Designing a minibinder for an OmpR family response regulator

The surface this binder covers is a helix and a neighbouring loop and helix, where hydrophobic side chains lie beside acidic ones. It belongs to a DNA-binding OmpR family response regulator from Sphingobacteriaceae, possibly to just one domain of it. All structures and binding effects here are computed, and nothing has been measured.

Target: MKRILVIEDDQDIADIVEYALTEKYMVQTQTDNNLILNSIENFTPDLIMLDNQLGQKNAPEIIKQIKSVDAYKNIPFVLFSGHHDIKRIAIEIDADAYLAKPFSLVDLYSCIDLVLTDCA

Starting binder: HRLSREEKIEKALEIAREELGLGKSPEEEERLRRNVERVFRMLEQFGFEFVKETLERIDYKIKVLGLPTKFSEEDVEQMRVTLEAYARIEAEQQ

This is the structural model for those sequences.
């Protein structure tokens, strides 16, 4: 079963995404940006979902931190955001896919499955 | 003519308070407002069907499977009632 790490600083949002995904994947959430690398080391995700709005840090800073570790730099990631510029942001940070909020459960599953297949 | 986000929250709060039969204590009001605002944040990120289906799954885990969840049974009840209130408000706005 594929392992999904969800990085989201709003605990209520993280919990809802976790409940939506656990029917199909193993899921862990991380709401503290300072613990992201610990979560990756301990959970060994196959894919990272990253919210574009993460309190004091933003997606480019988080991705730079993750990619600074050779063991993690090839983990595919999906950006999700409500900003109308999400496509541009996803291109700038070389995200493997993006999900514009609001999105359906079908779109969520399809996006994750596609990225896991293409990047495997 | 169209209600603002805050006007929708206040209307959803009024509807949910009535449907749940809640009193006027500050503690009950604060809890309800927190759950109403939770639902609105969720709806802004995921849309109605996503939130509805996921809250139904959480409710099933609590009531049928007896499993602990990160939301209390009272919170889930308030969120589900709020979601129904939201649907009524949106139907009136079309």
């Amino acid at each position: 079963m594929k392992r999904i790490l969800v990085i989201e600083d709003d605990q209520d949002i993280a919990d809802i995404v976790e409940y939506a995904l656990t029917e199909k994947y193993m899921v862990q959430t991380q709401t503290d940006n300072n613990l992201i690398l610990n979560s990756i080391e301990n959970f060994t995700p196959d894919l990272i979902m990253l919210d574009n709005q993460l309190g004091q840090k933003n997606a480019p800073e988080i991705i730079k931190q993750i990619k600074s570790v050779d063991a993690y730099k090839n983990i595919p990631f999906v950006l999700f955001s409500g900003h109308h510029d999400i496509k541009r942001i996803a291109i700038e940070i070389d995200a493997d896919a993006y999900l514009a909020k609001p999105f359906s459960l079908v779109d969520l599953y399809s996006c994750i499955d596609l990225v896991l297949t293409d990047c495997a | 003519h169209r209600l603002s986000r805050e006007e929708k929250i206040e209307k959803a709060l009024e509807i949910a308070r009535e449907e749940l039969g809640l009193g006027k204590s500050p503690e009950e009001e604060e809890r309800l407002r927190r759950n109403v605002e939770r639902v609105f944040r969720m709806l802004e990120q995921f849309g109605f069907e996503f939130v509805k289906e996921t809250l139904e799954r959480i409710d099933y885990k609590i009531k049928v499977l007896g499993l602990p969840t990160k939301f209390s049974e009272e919170d889930v009840e308030q969120m589900r009632v709020t979601l129904e209130a939201y649907a009524r408000i949106e139907a009136e706005q079309q």

The 94-residue binder meets the target with its second and third helices and nearby loops. Each variant is made from the running best, compared with it, and carried forward only if it ranks higher.

1. I58Y, in the binder's third helix, ranks lower. Both side chains touch the target's Tyr19. Binder Arg57 gains contacts with that tyrosine, but Thr69 loses touch with it and Lys70 loses its backbone hydrogen bond there, suggesting that the larger ring disturbs its neighbours.

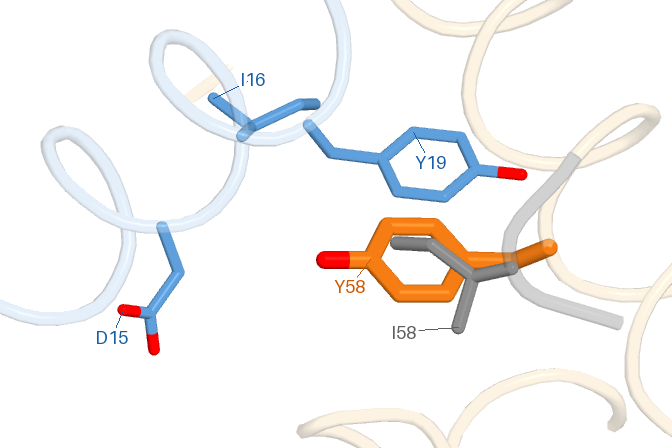
I58Y near target Asp15, Ile16 and Tyr19, with the old side chain gray, the new one orange and target residues blue. The close-ups each come from a single predicted structure, whose polar contacts are dashed; the text counts only contacts that most of the models share.

2. With F50R, predicted affinity falls sharply. Phe50, in the third helix, lies against the target's Ala20, Phe103, Ser104, Leu105 and Leu108. The arginine variant cannot be placed reliably, plausibly because a charge suits this oily patch poorly.

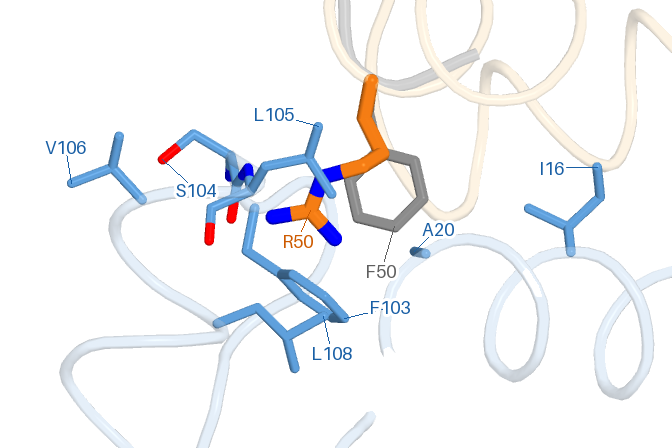
F50R laid onto the earlier design's pose, near target Ala20, Phe103, Leu105 and Leu108.

3. R38H ranks lower. Arg38, in the second helix, forms a salt bridge with target Asp12. Histidine is shorter and mostly neutral, so it probably cannot replace that pairing, though the variant's pose is too uncertain to tell.

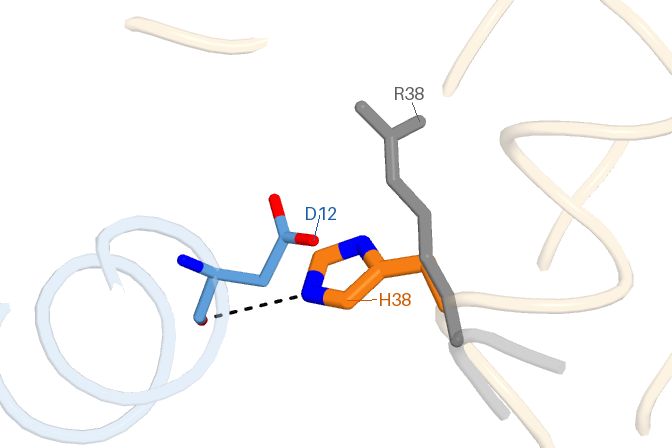
R38H beside target Asp12.

4. F46V and F50Y together lower predicted affinity. The binder's loop residue Phe46 touches target Ile13, Ile16, Val17 and Phe103, of which valine keeps only Phe103. Tyr50 gains Ile16 but loses Phe103 and Leu108. Either replacement could be responsible.

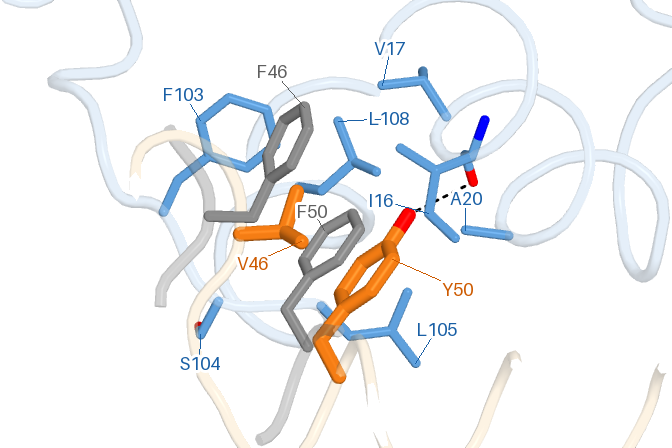
F46V and F50Y among target Ile16, Val17, Phe103, Leu105 and Leu108.

5. Predicted affinity rises with M42F, which becomes the running best. In the second helix, methionine reaches only target Ile16, while phenylalanine also covers Asp12 and Ile13. The broad ring seems to fit more fully against the target helix.

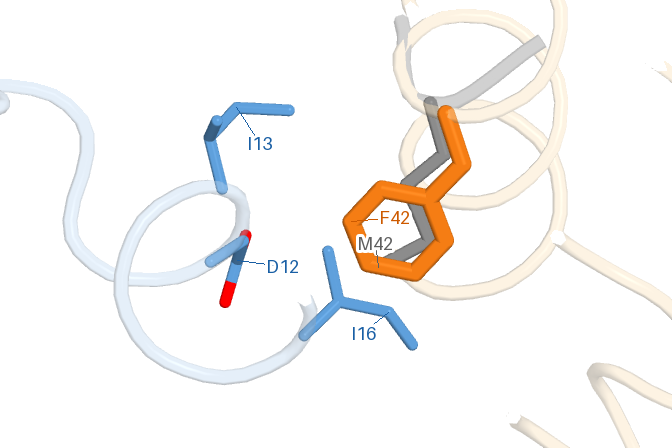
M42F against target Asp12, Ile13 and Ile16.

6. K61I ranks higher and is carried forward. The third-helix lysine only grazes target Tyr19, Thr22 and Glu23, whereas isoleucine settles against Tyr19. A compact hydrophobic group probably suits that ring better than a flexible, charged chain.

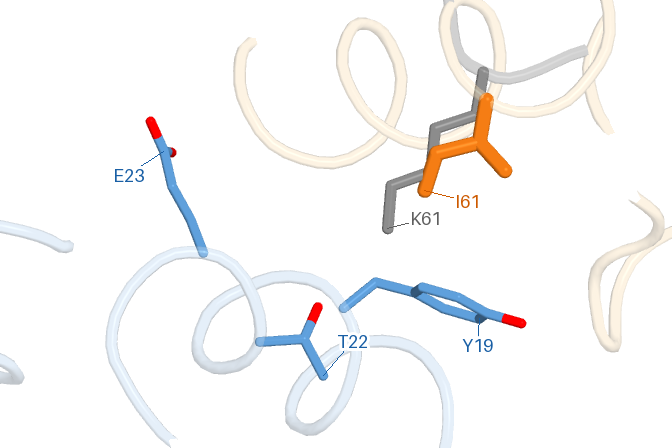
K61I near target Tyr19, Thr22 and Glu23.

7. E53K leaves predicted affinity about the same. Glutamate and lysine both touch target Leu105 from the third helix, so the sign of the charge appears to matter little here.

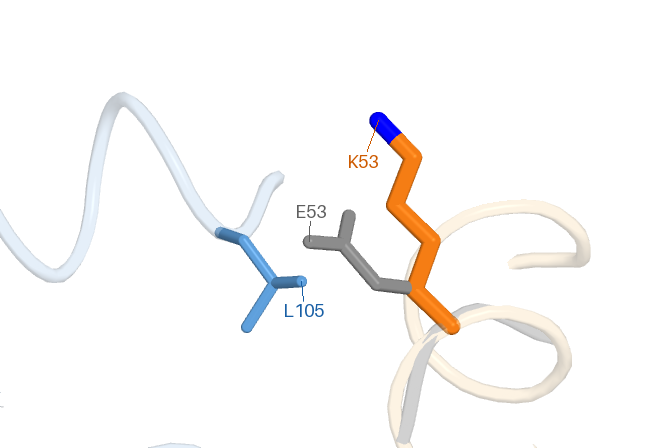
E53K beside target Leu105.

8. E53M also ranks about level. Methionine only brushes target Leu105, which glutamate contacts, so a more hydrophobic side chain finds no better fit. Glu53 stays.

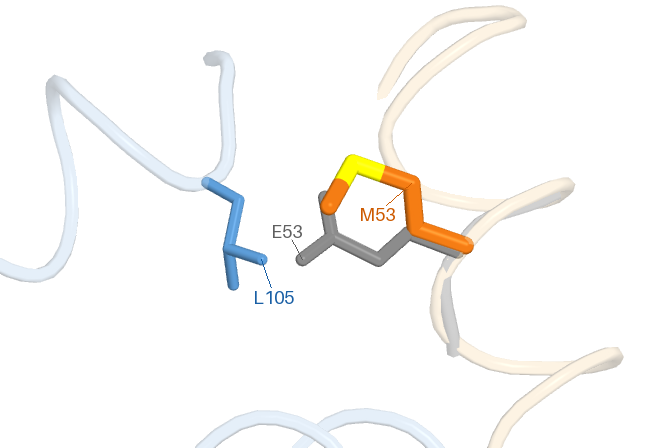
E53M beside target Leu105.

9. Combining F42I and Q45L, both in the second helix, sends predicted affinity far down. Ile42 keeps target Ile16 but gives up Asp12 and Ile13. Leu45 still touches Ile13 and Lys101 but cannot make glutamine's hydrogen bond to Lys101. Both losses may contribute.

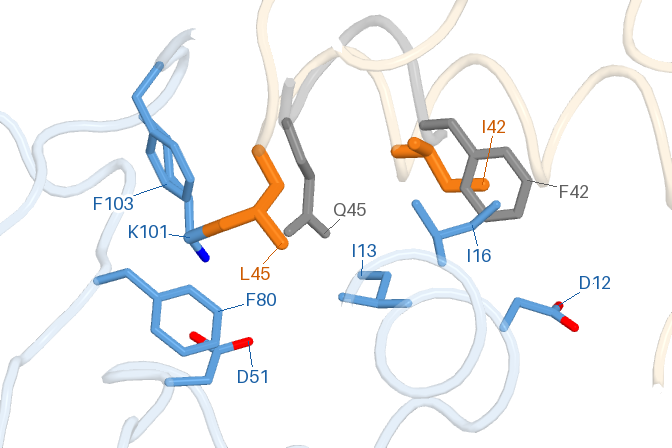
F42I and Q45L near target Asp12, Ile13, Ile16 and Lys101.

10. T54F ranks far lower. The third-helix threonine touches target Ile16, Tyr19 and Ala20, and phenylalanine loses Ala20. Binder Arg57 also loses its salt bridge to Glu23 and hydrogen bond to Tyr109, suggesting that the ring is too bulky for this spot.

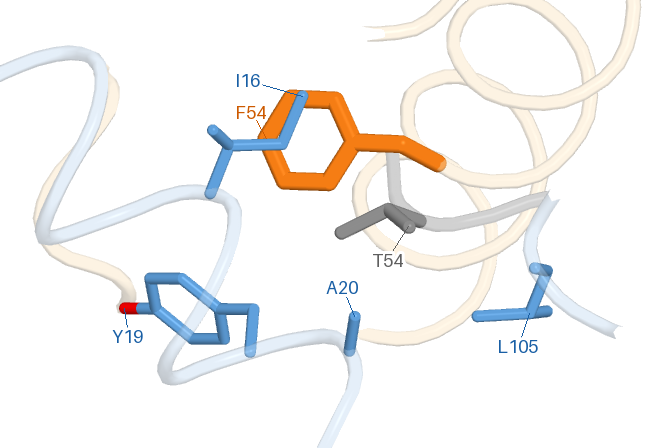
T54F near target Ile16, Tyr19 and Ala20.

11. L55E causes a large fall in predicted affinity. Leucine only skims target Ile16, and glutamate makes no lasting contact, so the interface offers little explanation. Leu55 may instead support the binder's fold from within the third helix.

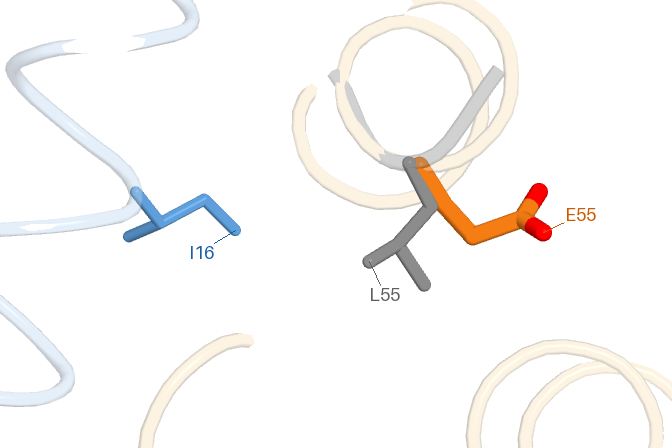
L55E near target Ile16.

12. G47T raises predicted affinity and joins the running best. The binder's loop glycine hardly meets target Pro102. Threonine rests against Phe103 and Ser104, and the backbones of binder residues 45 and 47 now hydrogen-bond to the backbone of Phe103. This pairing of the two chains probably outweighs the hydrogen bonds that Arg57 loses to Ala20 and Tyr109.

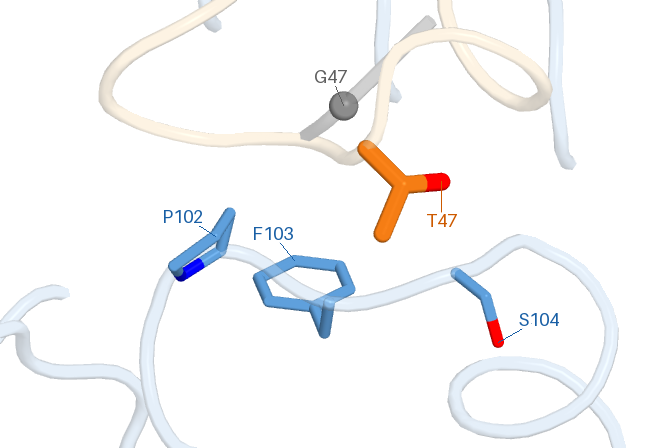
G47T alongside target Pro102, Phe103 and Ser104.

13. R41K makes little difference to the ranking. Lysine preserves this second-helix position's salt bridges to target Asp10 and Asp12 and adds contact with Ile13. Either positive side chain seems adequate, and Arg41 remains.

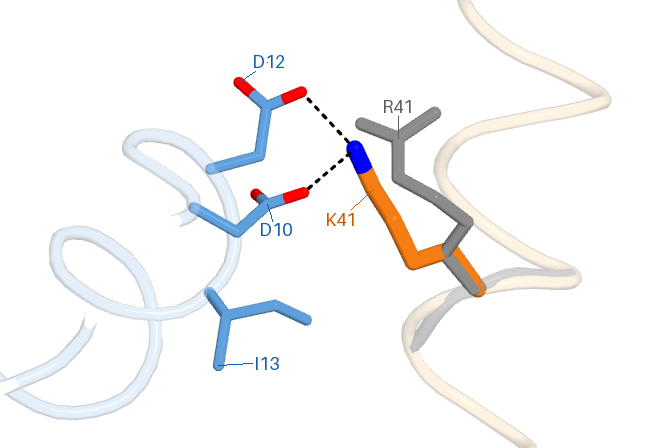
R41K near target Asp10, Asp12 and Ile13.

14. With F46L, predicted affinity holds roughly steady. Leucine keeps target Phe103 but loses Ile13, Ile16 and Val17, so those contacts seem dispensable here. It also cautions against blaming the same losses for the outcome of variant 4. Phe46 is retained.

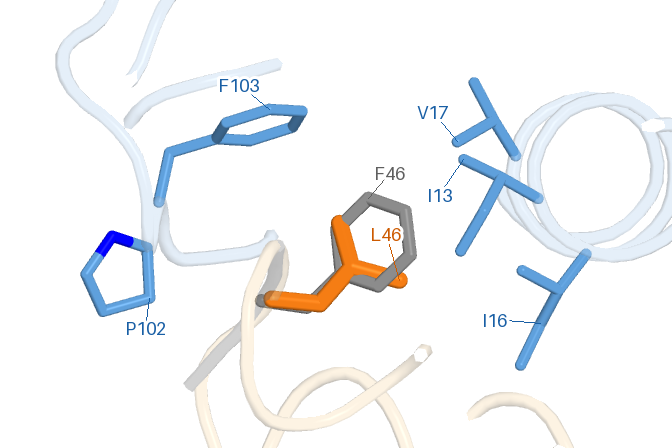
F46L near target Ile13, Ile16, Val17 and Phe103.

15. The pair F50V and R57K ranks much lower. Val50 keeps target Ser104 and Leu105 but no longer reaches Ala20, Phe103 or Leu108. Lys57 retains the salt bridge to Glu23 and adds a hydrogen bond to the Tyr19 backbone. The missing ring is the likelier cause, although neither replacement is tested alone.

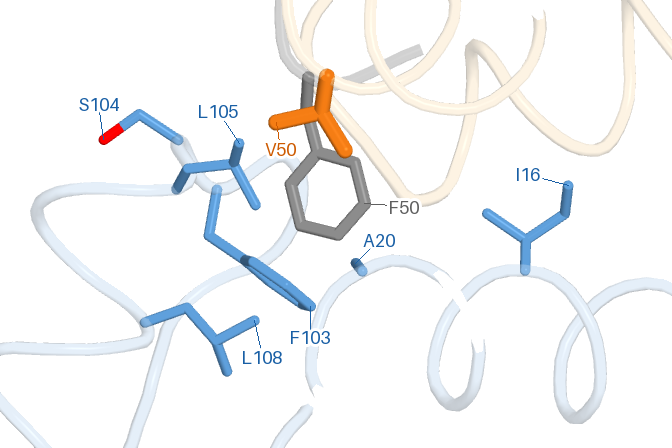
F50V near target Ala20, Phe103, Leu105 and Leu108.

16. Predicted affinity drops steeply with F46K. Like leucine, lysine keeps target Phe103 and loses Ile13, Ile16 and Val17, but it also forms a salt bridge with target Asp51. Since leucine is tolerated, the likely cost is placing a charge in hydrophobic surroundings, which the salt bridge does not repay.

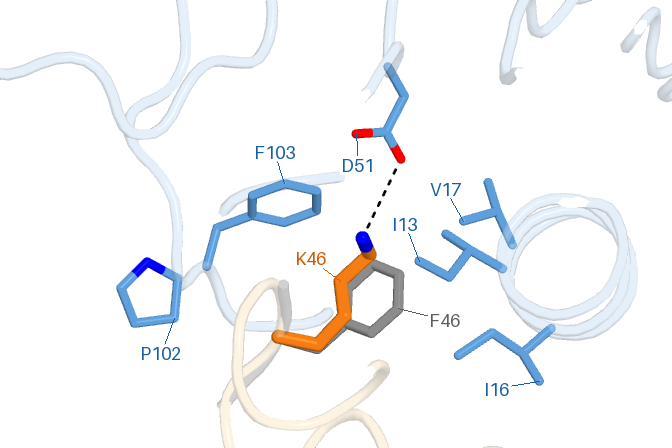
F46K near target Ile13, Ile16, Asp51 and Phe103.

17. F50S with F71Y ranks far lower. Ser50 hydrogen-bonds to the backbone of target Leu105 but loses Ala20, Phe103 and Leu108. In the binder's later loop, Tyr71 keeps Tyr19 while losing Asp12, Asp15 and Ile16. Coverage shrinks at both sites, so the blame cannot be assigned.

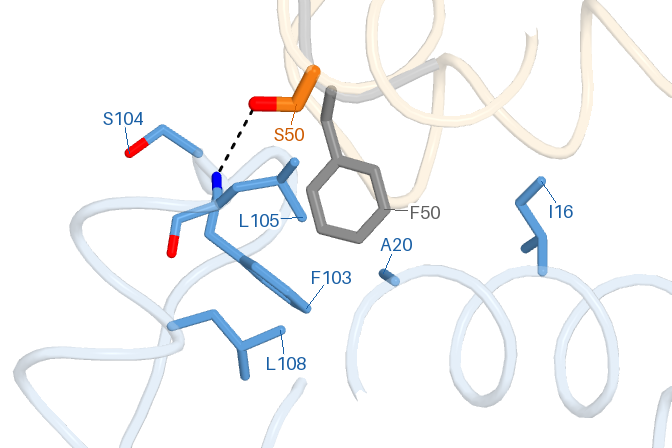
F50S near target Ala20, Phe103, Leu105 and Leu108.

18. Q45T and R57F together raise predicted affinity, and both are kept. Thr45 loses the hydrogen bond to target Lys101 but adds contact with Phe103 and keeps the backbone pairing. Phe57 trades the Glu23 salt bridge for contact across Tyr19, Thr22 and Glu23. Closer packing may compensate for the lost polar interactions, but neither replacement can be credited alone.

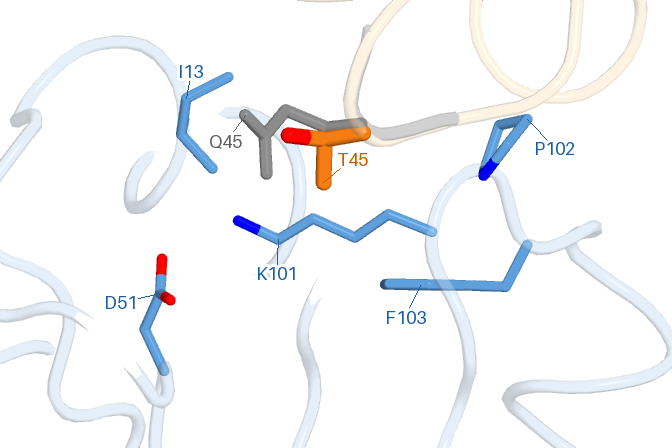
Q45T near target Ile13, Lys101, Pro102 and Phe103.

This last variant is the best overall. Carrying M42F, Q45T, G47T, R57F and K61I, it ranks far above the start, with a confidently predicted interface.

Final binder: HRLSREEKIEKALEIAREELGLGKSPEEEERLRRNVERVFRFLETFTFEFVKETLEFIDYIIKVLGLPTKFSEEDVEQMRVTLEAYARIEAEQQ

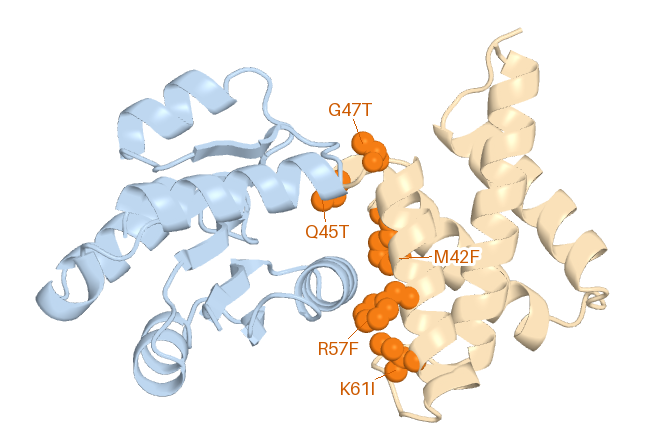
The final complex, with the target pale blue, the binder pale orange and side chains that differ from the start as orange spheres.

For this target, the predictions favor hydrophobic coverage of Ile13, Ile16 and the patch around Phe103 and Leu108. On the binder, that means phenylalanine at 42 and 50, and phenylalanine or leucine at 46. Threonine at 47 is favored for backbone pairing with target Phe103. Around target Tyr19, the preferred design has isoleucine at 58 and 61, plus Phe57, whose support comes jointly with Thr45. The binder's Lys70 and Phe71 also cover this area, with Lys70 bridging to target Asp15 and Glu18.

Opposite target Asp10 and Asp12, the predictions favor positive charge: arginine at binder position 38 and arginine or lysine at 41. Position 53 appears tolerant. They argue against positive charge at 46 or 50, glutamate at 55, large rings at 54 or 58 and, less directly, small side chains at 50.